# Designing a nanobody against a winged helix-turn-helix regulator

The target is a winged helix-turn-helix transcriptional regulator from Cylindrospermopsis.

Target sequence: MPTSLHTTSYLMAQTFHALSDPIRIAVIELLRHRELCVCDLCNALGISQSKLSFHLKILKQTSLVVNRQEGRWIYYSLNLGQFQILEQYLQDIRVNSPVLPLTSFCE

Starting nanobody, numbered sequentially along the chain: EVQLVESGGGLVQTGDSLRLSCAASGSISRPYSMAWFRQAPGKQRELVARVIGDWLTFYADFAKVRFTISRDTAKQTVYLQMSSLRPEDTAVYYCAVFEGSRRYWGQGTQVTVSS

This is the structural model for those sequences.
């Protein structure tokens, strides 16, 4: 059980921040069914390696992607366990939060 | 071998609309992305729009409001709907398909917008 709400909410917020960019969503879409190297990702996205490296760093820091090195090539793939954590968080909100009529006054 | 055939270009008036089509044929299973580029006389080829997967679209600033890229995956076809055309949109429009580290280009279709 986490001992700090700040630590747990901070990590969750960082992970959603990592997802809040169209280029990073495109990286995730490209990796859905396959592992890709940096040059494949650059080619599909139409961006430089330096710009891609910035986005991959953010995705890796939040564990949304993992990489492996094979020779001079670096390959990226999705970390489905991290996506499961996000899915469970959203599912818990949807399933376990009753929608009740609001009778309080916000004055 | 992958072949790309653009169509739908032509001469139109300012304010008109055009729909460009690009059909991909040959041995291609699932392109990573498809795009439209354009090249005006004396200028560098520039991105107009890109679609990644079946739905995720990106646009150059000049295209964001007036142009729409879409894809028919069953036909291996990408479209560019262009509206409110202006003389500065005059260019050769090229289709591009990206698969792996490879990039395939069509021969281009001319779009000319008169004032």
């Amino acid at each position: 059980m986490p001992t700090s709400l700040h630590t747990t909410s901070y990590l969750m917020a960082q992970t959603f921040h990592a997802l809040s960019d169209p280029i990073r969503i495109a990286v995730i879409e490209l990796l859905r069914h396959r592992e890709l190297c940096v040059c494949d990702l650059c080619n599909a996205l139409g961006i430089s390696q330096s710009k891609l490296s910035f986005h991959l760093k953010i995705l890796k820091q939040t564990s949304l992607v993992v990489n492996r090195q094979e020779g001079r090539w670096i390959y990226y793939s999705l970390n489905l366990g991290q996506f499961q954590i996000l899915e469970q968080y959203l599912q818990d909100i949807r399933v376990n939060s009753p929608v009740l009529p609001l009778t309080s006054f916000c004055e | 071998e992958v072949q790309l055939v653009e169509s739908g270009g032509g001469l139109v008036q300012t304010g008109d609309s055009l729909r460009l089509s690009c059909a991909a044929s040959g041995s291609i299973s699932r392109p990573y992305s498809m795009a439209w580029f354009r090249q005006a006389p004396g200028k560098q080829r520039e991105l107009v729009a890109r679609v990644i997967g079946d739905w995720l679209t990106f646009y150059a600033d000049f295209a964001k409001v007036r142009f729409t890229i879409s894809r028919d995956t069953a036909k291996q076809t990408v479209y560019l709907q262009m509206s409110s055309l202006r003389p500065e949109d005059t260019a050769v429009y090229y289709c591009a398909v990206f698969e792996g580290s490879r990039r395939y280009w069509g021969q281009g279709t001319q779009v000319t917008v008169s004032s």

All structures and binding outcomes described here come from computation, and none has been measured.

## CDR2 and its neighboring loops

What happens when the starting nanobody, our first reference, receives Tyr32Asn in CDR1, Leu56Arg and Phe58Asp in CDR2, and Arg102Met in CDR3? The combination is predicted to weaken binding greatly. In the reference, Leu56 and Phe58 cover the target's helical Pro22, Ile25 and Ala26, while Tyr32 lies against target Arg34 and the Arg102 backbone hydrogen-bonds to target Asn43. The new design cannot be placed reliably. Putting charges over a nonpolar patch may be costly, but no single replacement can be blamed.

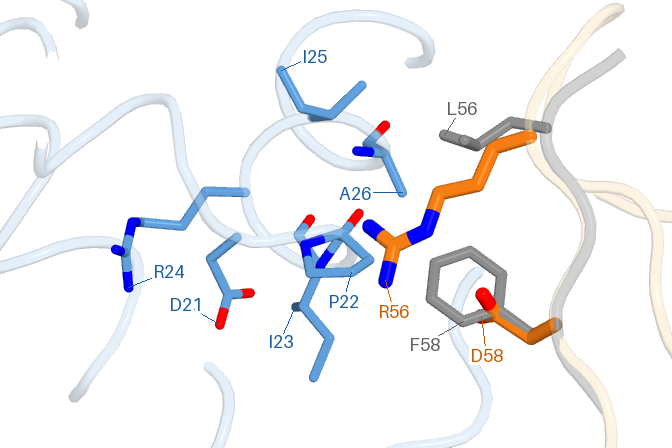
Leu56Arg and Phe58Asp are overlaid on the reference pose near target Pro22, Ile25 and Ala26, with old side chains gray, new ones orange and target residues blue. Here and below, any dashes link polar atoms that lie close in one sampled model; only those that persist from model to model count as bonds in the text.

How does Arg50Leu in CDR2 fare alone? It comes out far behind in the prediction. Arg50 hydrogen-bonds to the backbone of the target's Ala44 and Leu45, at the end of a helix, and also rests against Leu45. A leucine side chain cannot donate hydrogen bonds, which probably explains why no dependable complex emerges.

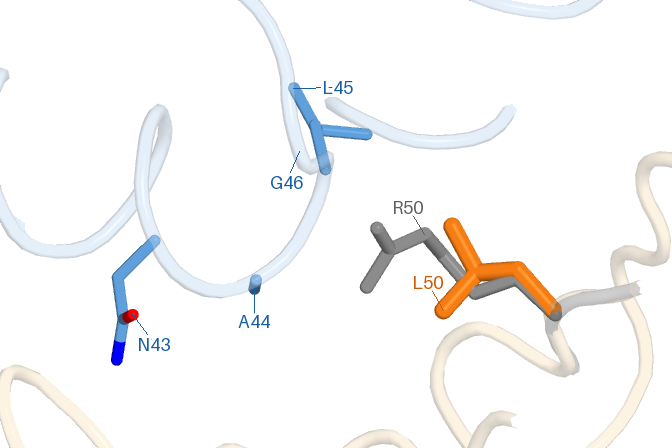
Arg50Leu is superimposed on the reference pose beside target Ala44 and Leu45.

What about Ile52Val in CDR2 together with Gly100Lys in CDR3? This pair is predicted to strengthen binding and becomes the reference. The smaller Val52 still touches the target's Ala26, Leu30 and Leu45. Lys100 keeps glycine's backbone hydrogen bond to target Asn43, though it brings a positive charge near target Arg34. Meanwhile, binder Pro31 settles against the target's Leu30, His33 and Arg34, and binder Tyr32 leaves Arg34. The gain may reflect this reseating, but neither replacement is tested alone.

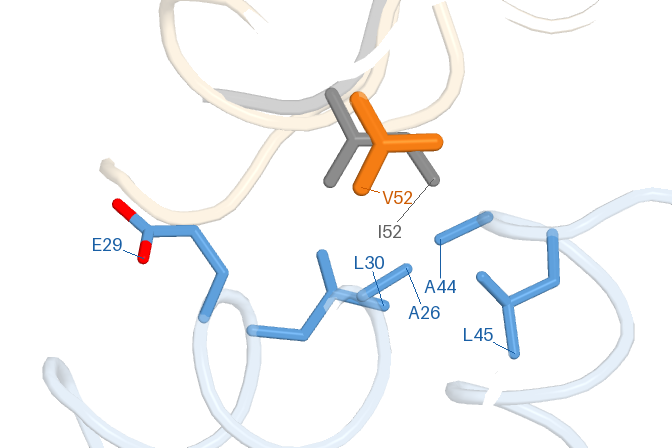
Ile52Val appears among target Ala26, Leu30 and Leu45.

With Val52 and Lys100 carried forward, what does Phe58Arg do? The predicted effect is strongly negative. Phe58 lies on the target's Pro22, Ile23 and Ala26, and with arginine the binder finds no convincing position. In this version of CDR2, an aromatic ring seems to suit that nonpolar surface much better than a charged group that prefers water.

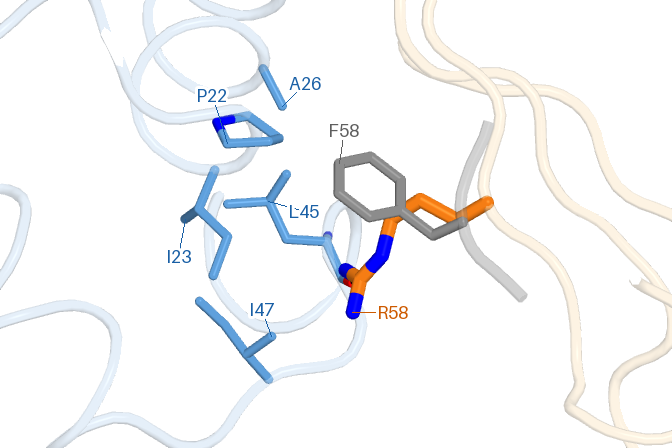
Phe58Arg is shown with target Pro22, Ile23 and Ala26.

Where does pairing Val52Pro with Arg102Tyr lead? It is computed to be highly unfavorable, with no trustworthy bound arrangement. Val52 sits against the target's Ala26, Leu30 and Leu45, and proline could distort CDR2 by restricting its backbone. Arg102 bonds to target Asn43 through its backbone, which tyrosine could in principle also do. That makes proline the likelier cause, although the pair cannot prove it.

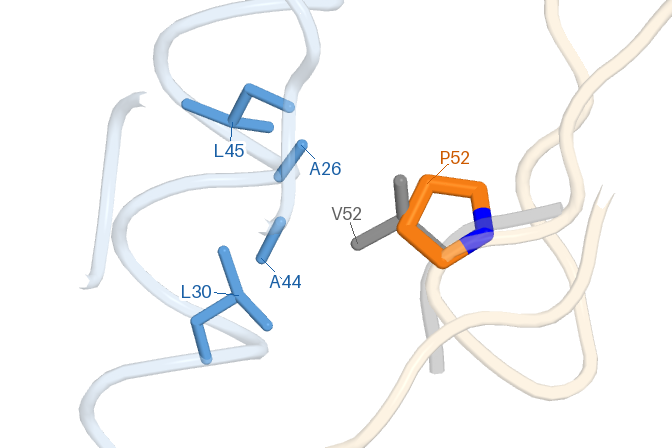
Val52Pro is laid onto the reference pose near target Ala26, Leu30 and Leu45.

What if Arg50Leu comes with Val52Ile, which restores the original residue at 52? This design is predicted to diminish binding sharply, and its position on the target is uncertain. Isoleucine has already been seen touching the same target residues as valine. The more plausible problem is again the loss of Arg50's hydrogen bonds to the target backbone at Ala44 and Leu45.

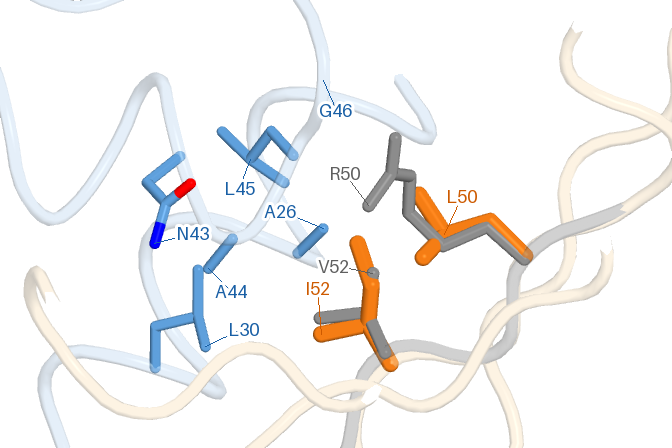
Val52Ile and Arg50Leu are overlaid on the reference pose by target Leu30, Ala44 and Leu45.

## CDR1 and the surface from Pro22 to Arg34

How does the binder respond to Arg30Ser and Pro31Tyr in CDR1, Gly53Phe in CDR2 and Phe98Leu in CDR3? It falls far behind in the prediction. In the reference, Arg30 touches target His33, Pro31 nestles among the target's Leu30, His33, Arg34 and Leu36, and Phe98 leans on target Asn43. Gly53 has no lasting contact. Replacing both proline and glycine with bulky rings may reshape the loops, but without a credible complex the cause stays open.

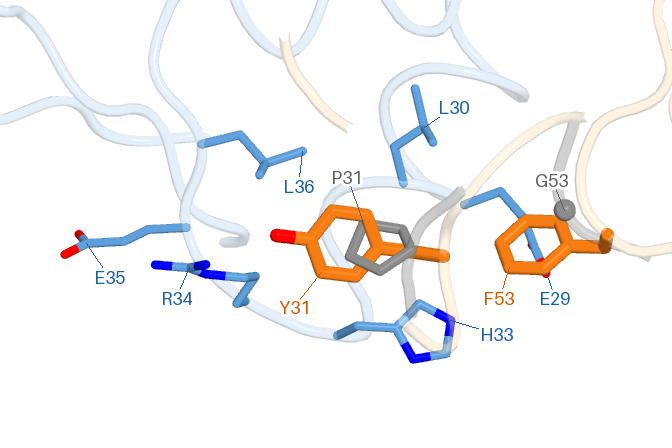
Pro31Tyr and Gly53Phe are superimposed on the reference pose near target Leu30, His33 and Arg34.

What does Leu56Phe, in CDR2, do by itself? It is predicted to weaken binding. Leucine touches the target's Ile25, Ala26 and Glu29, whereas phenylalanine trades Glu29 for Pro22. Elsewhere, binder Ser33 gains contact with target Ala44, and binder Pro31 loses target Leu36. The larger ring may shift how this particular design sits, though these exchanges do not clearly explain the loss.

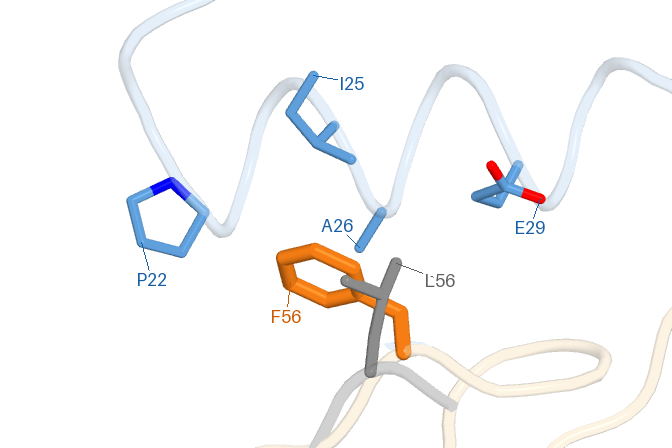
Leu56Phe is drawn with target Pro22, Ile25, Ala26 and Glu29.

And Tyr32Asp, which puts a small acidic side chain in CDR1? It is predicted to boost binding, and this design becomes the reference. Tyr32 makes no persistent contact in the preceding design, but Asp32 forms a salt bridge with the target's loop residue Arg34 and touches its Leu30. Charge pairing is the likely benefit of this isolated replacement.

The surroundings adjust too. Binder Pro31 leaves the target's Leu30, His33 and Arg34, while the binder's Arg30 gains a backbone hydrogen bond to Arg34. Binder Ser33 now rests on target Ala44, and binder Trp55 hydrogen-bonds to target Glu29.

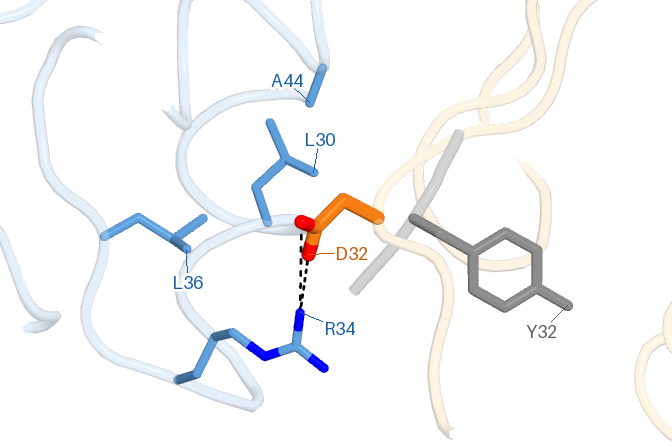
Tyr32Asp is shown beside target Leu30, Arg34 and Ala44.

## CDR3 alongside the other loops

What follows from combining Arg30Tyr, Asp32Tyr, Phe58Ile and Lys100Gly? The predicted effect is large and negative, and no reliable placement remains. The design gives up Asp32's salt bridge to target Arg34 and the Lys100 side chain, which now lies against that arginine. It also alters Arg30, beside target His33, and removes the Phe58 ring from target Pro22 and Ala26. The lost salt bridge probably contributes, but its share is unknown.

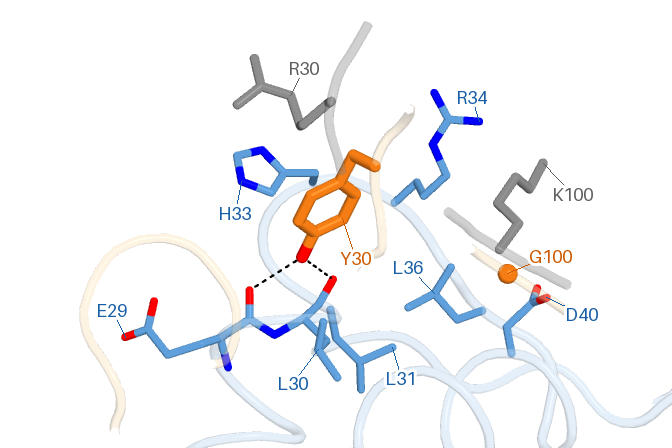
Arg30Tyr and Lys100Gly appear with target His33, Arg34 and Leu36.

How do Val52Thr and the CDR3 replacements Phe98Trp, Glu99Asp and Lys100Leu fare together? They are computed to be very unfavorable, leaving the complex ill defined. Threonine brings a hydroxyl to the target's nonpolar Ala26, Leu30 and Leu45, and tryptophan enlarges the ring resting on target Asn43. In the reference, Glu99 forms a salt bridge with target Arg34, which the shorter aspartate might not reach, and Lys100 touches the same residue. Any of these changes could matter.

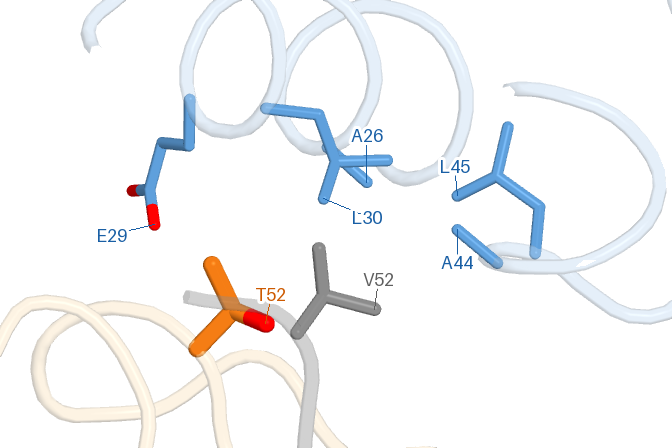
Val52Thr is drawn among target Ala26, Leu30 and Leu45.

What happens with Gly53Leu, Leu56Phe and Phe58Arg in CDR2, plus Arg102Ser in CDR3? The design comes out ahead in the prediction, and all four replacements enter the reference. Leu53 reaches the target's Ala26, Glu29 and Leu30, where glycine makes no stable contact. Position 56 moves from target Ile25 and Ala26 to Pro22, Ile23 and Leu45. Position 58 leaves target Pro22 and Ala26 and hydrogen-bonds to the target backbone at Leu45 and Gly46, despite the nearby positive charge of target Lys51. Ser102 preserves the backbone bond to target Asn43.

Elsewhere, binder Arg50 shifts its hydrogen bonding to the backbone of target Asn43, Trp55 gains target Pro22, and Arg30 lets go of target His33 and Arg34. Recall that Leu56Phe and Phe58Arg are each unfavorable alone in an earlier reference. Here they have different partners, perhaps because Leu53 helps reseat the loop, although no design isolates that idea.

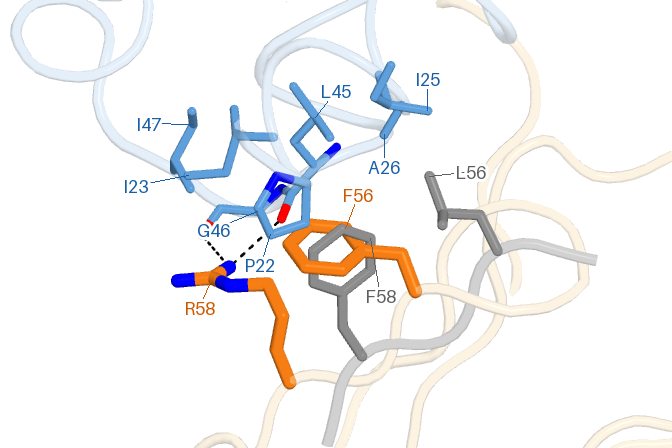
Leu56Phe and Phe58Arg are shown with target Pro22, Ile23, Leu45 and Gly46.

## The helix end at Leu45 and its surroundings

What is the effect of Ser33Ala in CDR1 with Val52Thr in CDR2? The pair is predicted to weaken binding severely, and the binder has no well-supported position. Ser33 touches target Ala44 and hydrogen-bonds to its backbone, while Val52 now rests on target Leu45. One replacement removes a hydroxyl from a hydrogen-bonding site and the other adds one at a nonpolar site, so either could be responsible.

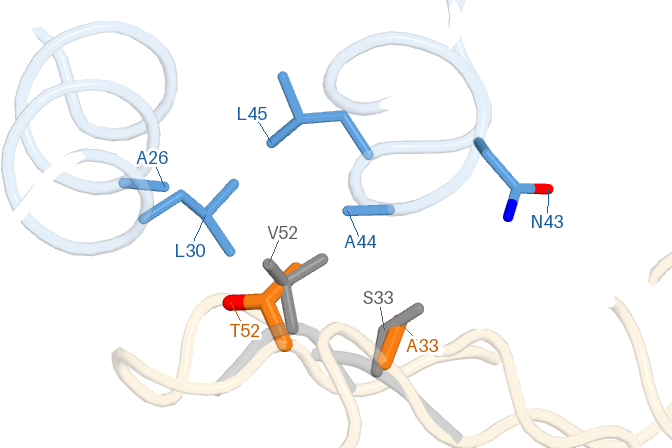
Val52Thr and Ser33Ala are overlaid on the reference pose near target Ala44 and Leu45.

How does Arg58Lys compare with the reference? Predicted binding is essentially unchanged, so Arg58 stays. Lysine also hydrogen-bonds to the target backbone at Leu45 and Gly46, and it avoids the close approach to target Lys51 without any evident gain. Either long, positively charged donor appears to serve here.

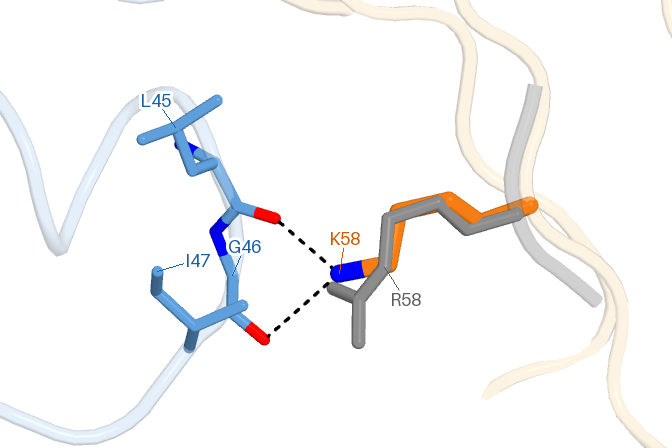
Arg58Lys appears beside target Leu45, Gly46 and Ile47.

What about Trp55Asn in CDR2 with Lys100Arg in CDR3? This design lands far behind in the prediction, with no dependable fit. Trp55 spreads across the target's Pro22, Ile25, Ala26 and Glu29 and hydrogen-bonds to that glutamate. Asparagine is too small to cover the same surface. Lys100 touches target Leu36 and bonds through its backbone to target Asn43. Since arginine keeps its charge, losing the tryptophan is the likelier, though unproven, cause.

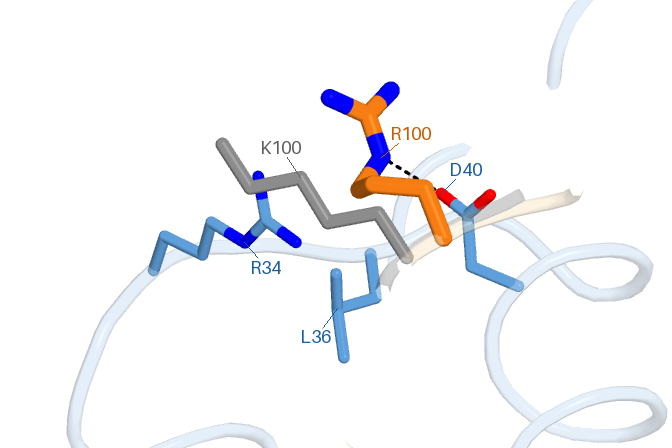
Lys100Arg is drawn with target Arg34, Leu36 and Asp40.

Where do Ser33Lys, Leu53Pro, Phe98Met and Ser101Thr take the design? Together they are predicted to diminish binding greatly. Lysine may be too long for Ser33's place against target Ala44, and proline may sacrifice Leu53's reach to target Ala26, Glu29 and Leu30. In CDR3, the replacements affect the ring on target Asn43 and the residue whose backbone bonds to target Asp40. No reliable structure emerges to separate these possibilities.

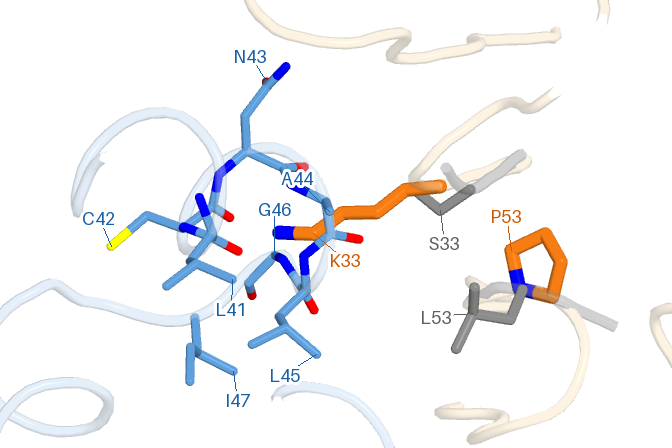
Ser33Lys and Leu53Pro are laid onto the reference pose with target Asn43, Ala44 and Leu45.

## The whole interface

The best design carries Tyr32Asp, Ile52Val, Gly53Leu, Leu56Phe, Phe58Arg, Gly100Lys and Arg102Ser. It comes out far ahead of the start in the prediction, with a confidently modelled interface.

Final sequence: EVQLVESGGGLVQTGDSLRLSCAASGSISRPDSMAWFRQAPGKQRELVARVVLDWFTRYADFAKVRFTISRDTAKQTVYLQMSSLRPEDTAVYYCAVFEKSSRYWGQGTQVTVSS

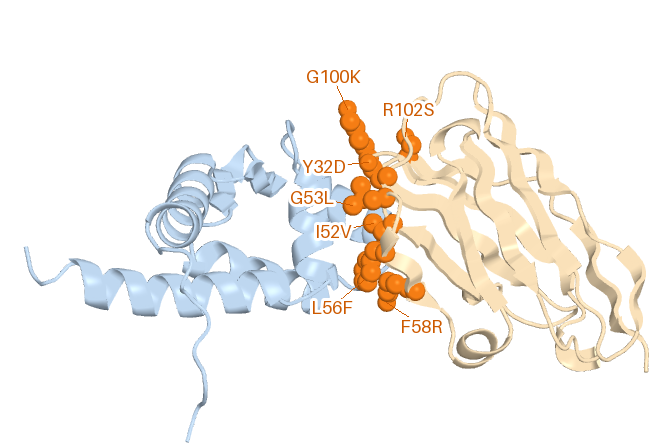
The whole final complex shows the target in pale blue and the binder in pale orange, with side chains that differ from the start as orange spheres.

The predictions favor a binder that covers the target's helical surface from Pro22 to Leu30, along with Leu45, using nonpolar CDR2 side chains: a compact Val52, an aliphatic Leu53, and aromatic Trp55 and Phe56. Beside that patch, they favor an acidic residue at binder position 32 to pair with target Arg34.

Around target Asn43 to Gly46, they favor hydrogen-bond donors directed at the backbone: a small serine at binder position 33, arginine at 50, and arginine or lysine at 58. CDR3 holds target Asn43 through Phe98 and Arg103, while the backbone of binder residues 100 to 102 bonds to target Asn43 and Asp40.

The clearest thing to avoid is leucine in place of Arg50. On the weaker evidence of combined replacements, the predictions also disfavor proline at 52 or 53, threonine at 52, and the loss of Ser33, Trp55 or Phe98. Phe56 and a basic residue at 58 are favored only in the company of Asp32, Leu53 and Ser102, so these positions are best chosen together.